The target is an HTH MerR-type domain-containing protein from Sphaerisporangium, possibly a single domain of it. The site combines a largely nonpolar helical face, a strand bearing two glutamates, and nearby loops.

Target sequence: MTRGAKAVVEATGVPRTTLMRWVEEGLLQPRPRGRGTPQEWPAAEVAIAVLLARLVAAGMHTAPAAAVARTVVAFGLDEVELGQGLTLKIAPPPI

Starting 64-residue minibinder: MKEVDFLASKDDKEMNEFEKKLRNKGFEIEVDKDKGHIKASVSEEQKKEFAKALAELFSKFYFQ

The predicted pose of the binder on its target:
């Protein structure tokens, strides 16, 4: 199942311009769009975008946040070591 | 094996650091210096070590 950009904006809680900037910078990789065609976001890429937004909201820089988010989703991780003796646990979203 | 294609850095010095450390840890990678991306081929057995290696490489840039 794929989603349009509006649904991803709603799921992430970030402004559309921020989401589009992340795509332009290569941090997020939705399917390419044609002229007048809505952007398509596979479920995995939506999950990556949501986790990226959560990490950035927690204060992480966007490039590390995107790399972490992509790895977590690719492998279904429930935790990531951040270094400095810190471990990030990835909680499922609230009900 | 899964491929993880991520934005590492567009700065040559930082990209060289990413490449060197990932290769030294035994990961198979392809570097795209024009886009600043690294594509790593990572097995399920390697997944936790890969995530740790990325966290170590990015630790200088996590917060500021």
């Amino acid at each position: 199942m794929t989603r349009g950009a509006k649904a991803v904006v709603e799921a992430t809680g970030v402004p559309r311009t921020t989401l589009m900037r992340w795509v332009e910078e290569g941090l997020l990789q939705p399917r390419p769009r044609g002229r007048g065609t809505p952007q398509e976001w596979p479920a995995a890429e939506v999950a990556i975008a949501v986790l990226l937004a959560r990490l950035v909201a927690a204060g992480m820089h966007t490039a590390p946040a995107a790399a972490v988010a992509r790895t977590v989703v690719a492998f279904g991780l429930d935790e990531v070591e951040l270094g400095q003796g810190l471990t990030l646990k990835i909680a499922p979203p609230p009900i | 094996m899964k491929e993880v294609d991520f934005l590492a850095s567009k700065d040559d010095k930082e990209m060289n650091e990413f490449e060197k450390k990932l290769r030294n840890k035994g990961f198979e990678i392809e570097v795209d210096k024009d886009k600043g991306h690294i594509k790593a081929s990572v097995s399920e057995e390697q997944k936790k070590e890969f995530a740790k290696a990325l966290a170590e490489l990015f630790s200088k840039f996590y917060f500021q």

All structures and binding effects here are computed, not measured. Replacements are always in the binder, and each round is compared with the reference, the best design so far.

Round 1 makes Lys52Arg in the binder's second helix, where the lysine grazes target Glu81. The replacement seems to leave predicted affinity intact. Arginine forms a salt bridge with Glu81, apparently worth little here, and the starting design remains the reference.

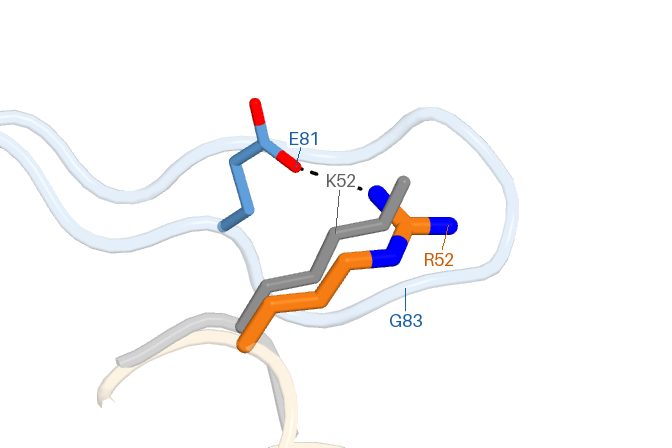
Lys52Arg beside target Glu81 and Gly83, with the old side chain gray, the new one orange and target residues blue. Dashes in these pictures mark polar contacts in a single prediction; the text goes by what most predictions agree on, which may be fewer bonds.

Round 2 tries His37Gln + Phe58Tyr + Phe63Gln. The histidine rests on target Gly26, the helical Phe58 on target Ala63, Pro64 and Ala67, and Phe63, in the binder's tail, on target Gly59 and Met60. This variant is dropped, as it is predicted to bind worse. No reliable pose emerges; adding polar groups against nonpolar surfaces is a plausible cause.

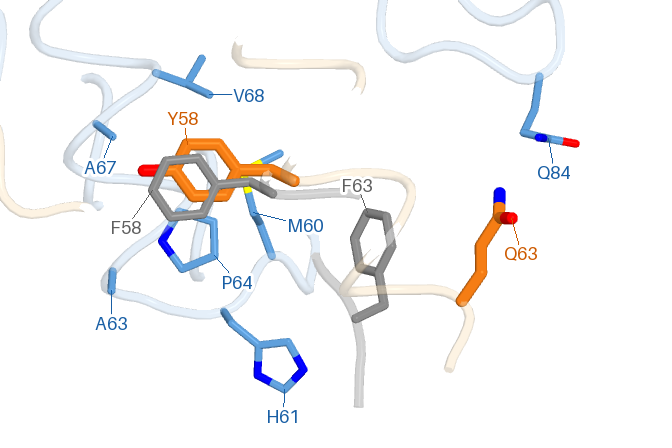
Phe58Tyr and Phe63Gln with target Met60, His61, Ala63, Pro64 and Ala67.

Round 3 is Lys2Ile + Phe6Lys + Phe58Met. In the binder's first strand, Lys2 hydrogen-bonds to the backbone of target Ala74 and touches target Phe75, while Phe6 shares target Ala67 with Phe58. Annotation: probably a far worse binder. The model cannot place it confidently, perhaps because two rings over the same patch disappear together.

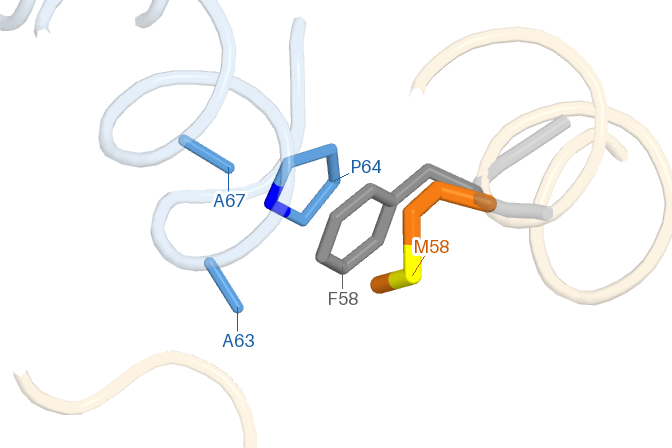
Phe58Met laid onto the earlier pose, with target Ala63, Pro64 and Ala67.

Round 4 combines His37Gln + Lys52Tyr + Phe58Ile, revisiting the contacts with target Gly26, Glu81 and the patch around Pro64. Upon these replacements, the modelled complex forms far less readily. Its pose is again uncertain. Every loss so far removes binder Phe58, suggesting that its flat, nonpolar ring matters, though it is never changed alone.

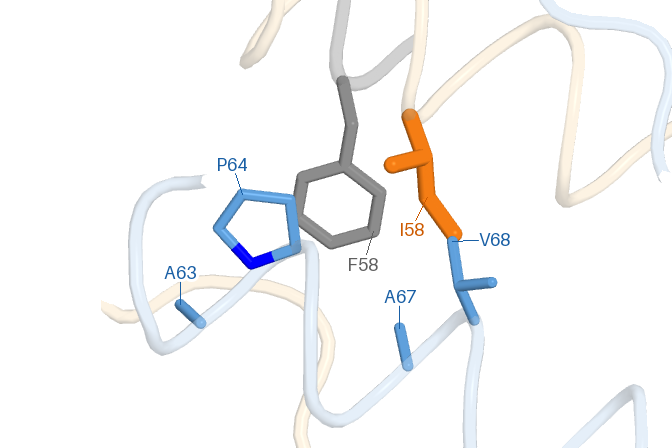
Phe58Ile with target Ala63, Pro64, Ala67 and Val68.

Round 5 makes Lys2Asp + Ala51Glu + Tyr62Phe. Lys2 meets target Ala74 and Phe75, and Ala51 skims target Thr71 and Leu77. In the tail, Tyr62 lies against target Met60, Pro64 and Leu82, with a backbone hydrogen bond to target His61. The set seems to leave computed affinity unchanged and is not kept. Both hydrogen bonds and the tyrosine's Leu82 contact vanish, while the new glutamate reaches target Phe75 and Leu77, so losses and gains may cancel.

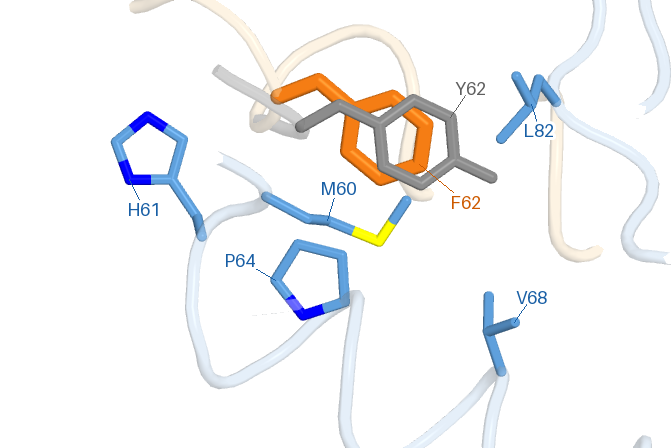
Tyr62Phe with target Met60, His61, Pro64, Val68 and Leu82.

Round 6 tests Tyr62Leu alone, at the same contact with target Met60, Pro64 and Leu82. This variant is a keeper, predicted to bind far better, and becomes the reference. Leucine retains Met60, Pro64 and the backbone bond to His61. Binder Ala51, Leu54 and Phe63 now reach target Val80, Ala67 and Leu82, respectively, although binder Val4 leaves target Phe75 and the final glutamine loses a hydrogen bond. A smaller, nonaromatic side chain probably lets the neighboring helix settle against the target.

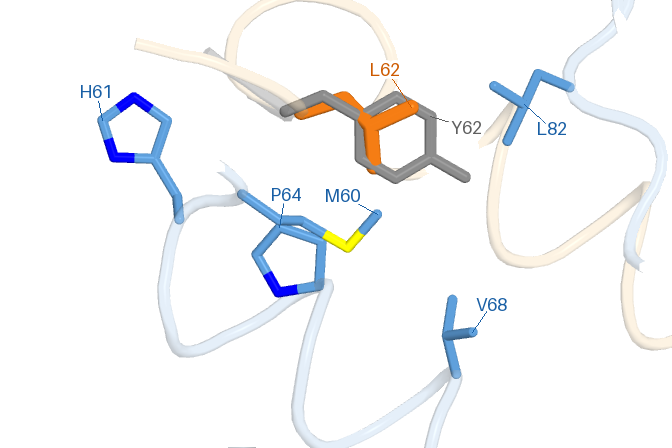
Tyr62Leu with target Met60, His61, Pro64, Val68 and Leu82.

Round 7 makes Asp5Asn in the first strand, where the aspartate's backbone hydrogen-bonds to target Gln29 and Arg70. Annotation: probably neutral for binding, so the reference stands. Asparagine keeps both bonds, which presumably depend little on the side chain.

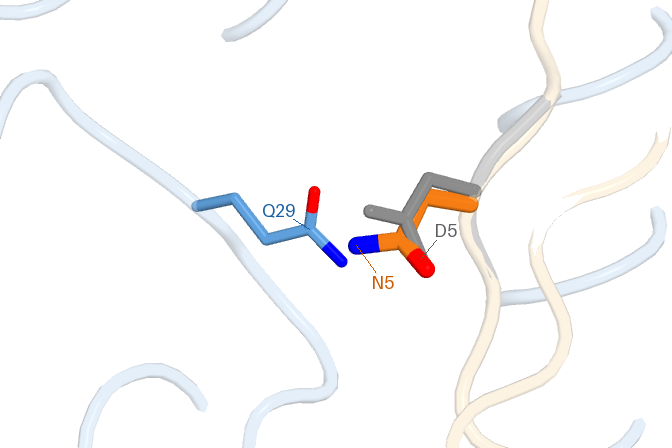
Asp5Asn beside target Gln29.

Round 8 is Asp5Tyr + Glu17Leu + Phe63Lys. Asp5 makes those backbone bonds, Glu17 in the first helix has no lasting target contact, and Phe63 covers target Gly59, Met60 and Leu82. Upon this change, the complex is expected to form far less readily, and the variant is discarded. No dependable pose remains. A charge replacing the ring on that nonpolar patch is one suspect.

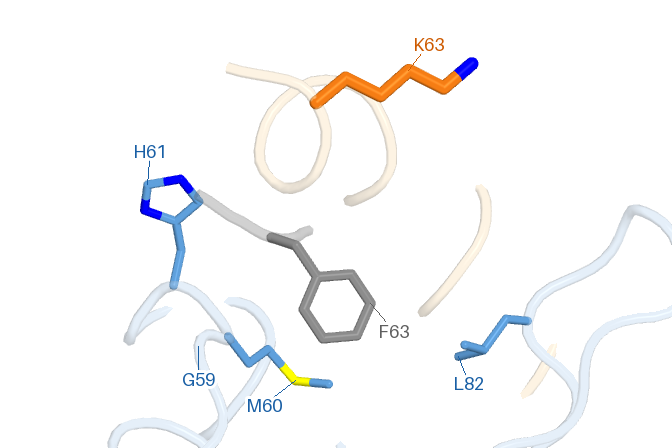
Phe63Lys laid onto the earlier pose, with target Gly59, Met60, His61 and Leu82.

Round 9 tries Asp5Asn + Ala55Val + Phe61Val. Alongside the backbone bonds at position 5, Ala55 touches target Leu82 and Phe61 leans on target Pro64. The trio seems to enhance predicted affinity and becomes the reference. Val55 stays on Leu82, which binder Phe63 releases, and Val61 only brushes target His61 and Pro64. Since Asp5Asn alone was neutral, the gain probably involves fuller packing at 55, less bulk at 61, or both.

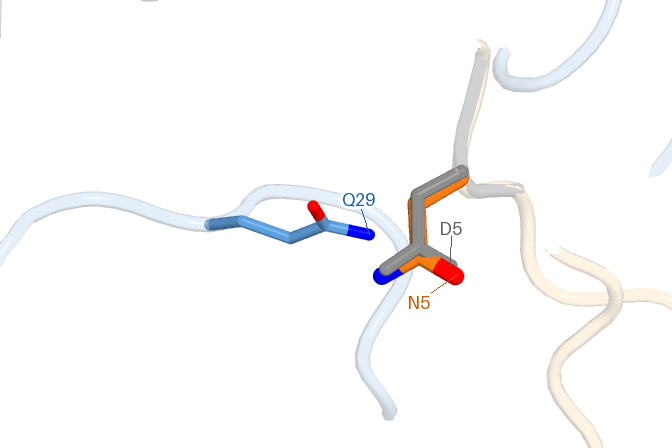
Asp5Asn beside target Gln29.

Round 10 makes Leu7Lys + Lys47Gly + Glu49Ala. Leu7 touches target Leu27; in the second helix, Lys47 lies on target Phe75 and Leu77, and Glu49 has no steady partner. The variant is predicted to bind better and is kept as the reference. Lys7 retains Leu27 and adds a hydrogen bond to the backbone of target Glu25. Gly47 hardly touches the target, but binder Val4 regains Phe75 and binder Lys48 forms a salt bridge with target Glu79. Removing bulk may allow a closer approach, though no replacement is isolated.

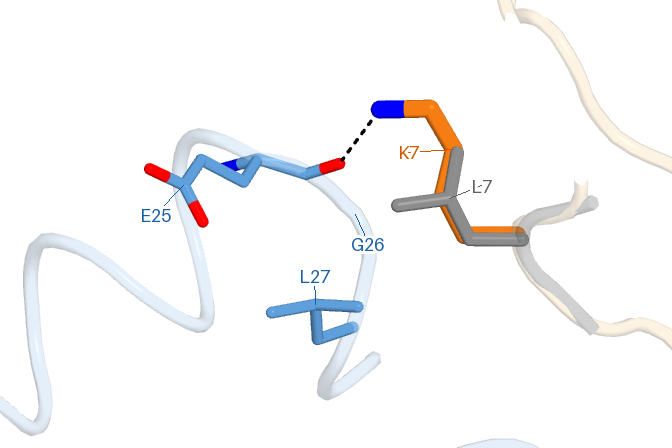
Leu7Lys with target Glu25, Gly26 and Leu27.

Round 11 is Lys48Arg + Ala51Ser + Lys52Phe. The lysines now pair with target Glu79 and Glu81, and Ala51 rests on target Val80. Annotation: probably no change in binding, and not retained. Arg48 keeps its salt bridge, Ser51 makes only light contact, and Phe52 trades its bridge for packing on target Glu81 and Gly83. Charge at 52 appears dispensable.

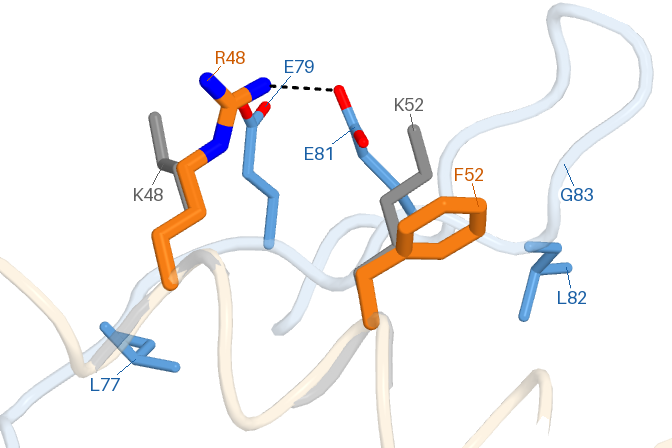
Lys48Arg and Lys52Phe with target Leu77, Glu79, Glu81 and Gly83.

Round 12 combines Val42Glu + Gly47Met + Gln64Leu. Val42, in the third strand, touches target Phe75, with Gly47 close by. Gln64 rests on target His61 and bonds through its backbone to target Gly59. Upon these replacements, the modelled complex forms far less readily. No trustworthy pose survives, possibly because charge and bulk arrive together beside Phe75.

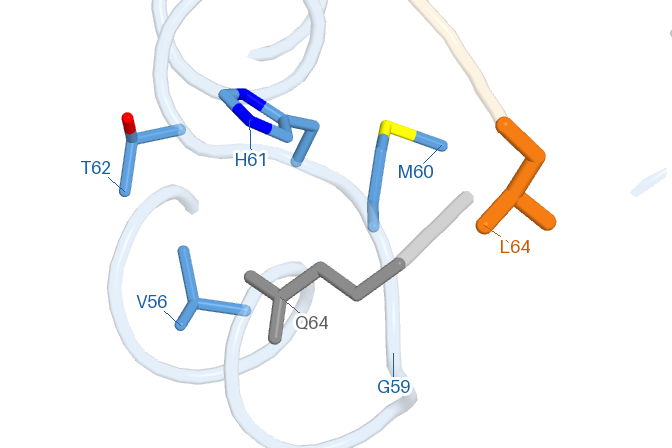
Gln64Leu laid onto the earlier pose, with target Gly59, Met60 and His61.

Round 13 makes Lys2Gly + Leu54Val + Val61Thr. Lys2 engages target Ala74 and Phe75, Leu54 touches target Ala67, and Val61 skims target His61 and Pro64. Predicted affinity seems intact, and the reference stays. Val54 and Thr61 preserve their contacts, while Gly2 gives up the hydrogen bond and most packing, suggesting that position 2 contributes little.

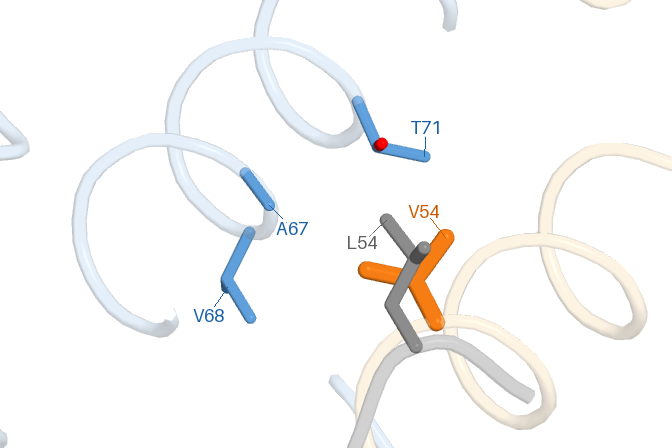
Leu54Val with target Ala67, Val68 and Thr71.

Round 14 tries Gly47Lys + Val61Phe + Phe63Lys. Gly47 and Val61 touch the target only lightly, whereas Phe63 covers target Gly59 and Met60. This variant is dropped, with far worse predicted binding. Lys47 returns to target Phe75 and Leu77, but positions 61 and 63 lose steady contact. Binder Leu62 loses Met60 and its backbone bond, and binder Val4 loses Phe75. The tail appears dislodged, consistent with earlier losses involving Phe63.

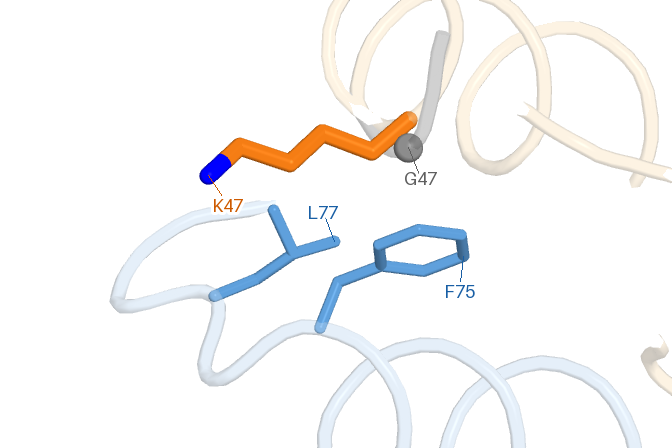
Gly47Lys with target Phe75 and Leu77.

Round 15 is Glu44Lys + Gly47Trp + Ala51Leu, all in the second helix. Glu44 touches target Phe75, Gly47 lies near it, and Ala51 meets target Val80. Annotation: probably a far weaker binder, so it is set aside. Trp47 contacts target Phe75 and Leu77, and Leu51 adds target Val68 and Thr71. Yet binder Lys48 loses its salt bridge, and binder Val4 and Lys52 lose packing. The larger side chains may prop the helix away.

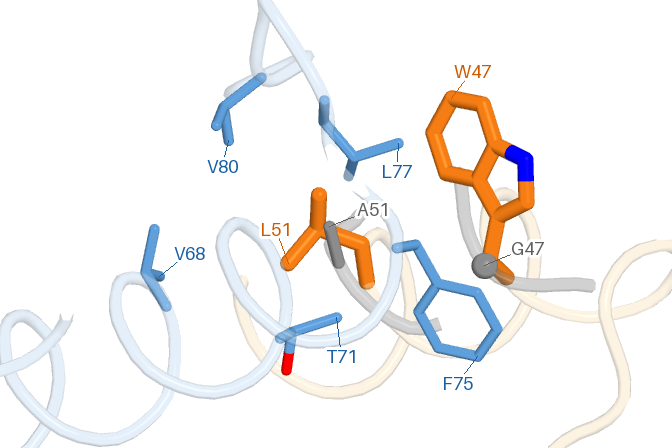
Ala51Leu and Gly47Trp with target Val68, Thr71, Phe75, Leu77 and Val80.

Round 16 makes Lys7Pro + Glu44Arg + Ala51Ile. Lys7 engages target Glu25 and Leu27, Glu44 target Phe75, and Ala51 target Val80. Upon this change, the complex is predicted to form far less readily. Pro7 loses the hydrogen bond and Arg44 stays on Phe75. Ile51 gains contacts, but binder Lys52 separates from target Glu81 and binder Val4 from Phe75. Branched bulk at 51 may fit poorly, although glutamate was tolerated there in an earlier background.

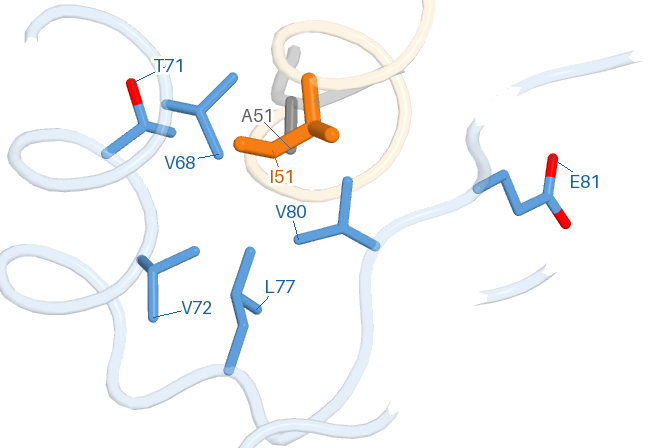
Ala51Ile with target Val68, Thr71, Leu77, Val80 and Glu81.

The best design is the round 10 reference, predicted to bind far better than the start, with a confidently modelled interface. It carries Asp5Asn + Leu7Lys + Lys47Gly + Glu49Ala + Ala55Val + Phe61Val + Tyr62Leu.

Final sequence: MKEVNFKASKDDKEMNEFEKKLRNKGFEIEVDKDKGHIKASVSEEQGKAFAKALVELFSKVLFQ

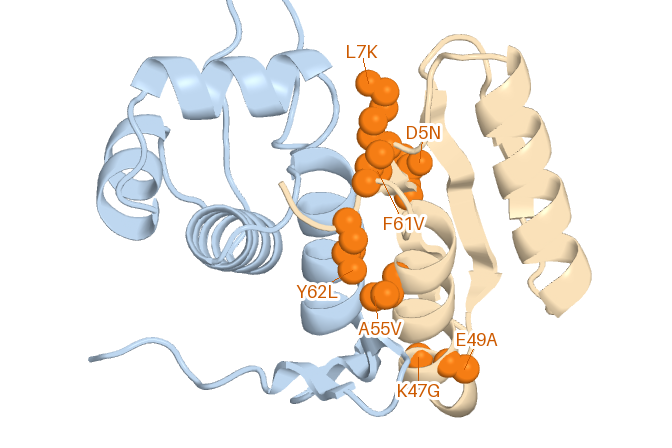
The final complex, with the target pale blue, the binder pale orange and side chains differing from the start as orange spheres.

The predictions favor nonpolar cover from target Gly59 to Ala67: phenylalanine at binder positions 58 and 63 and, the only gain isolated, leucine rather than an aromatic at 62. In the second helix they favor glycine at 47, alanine or serine at 51, valine at 55 against target Leu82, and a positive charge at 48 facing target Glu79. The first strand contributes backbone bonds at 5 and a lysine at 7 reaching target Glu25, while positions 2 and 52 are permissive. Judging from combined replacements, the things to avoid are polar residues at 63, loss of Phe58, charge at 42, and bulk at 47 or branched bulk at 51, where extra local contacts come with losses elsewhere.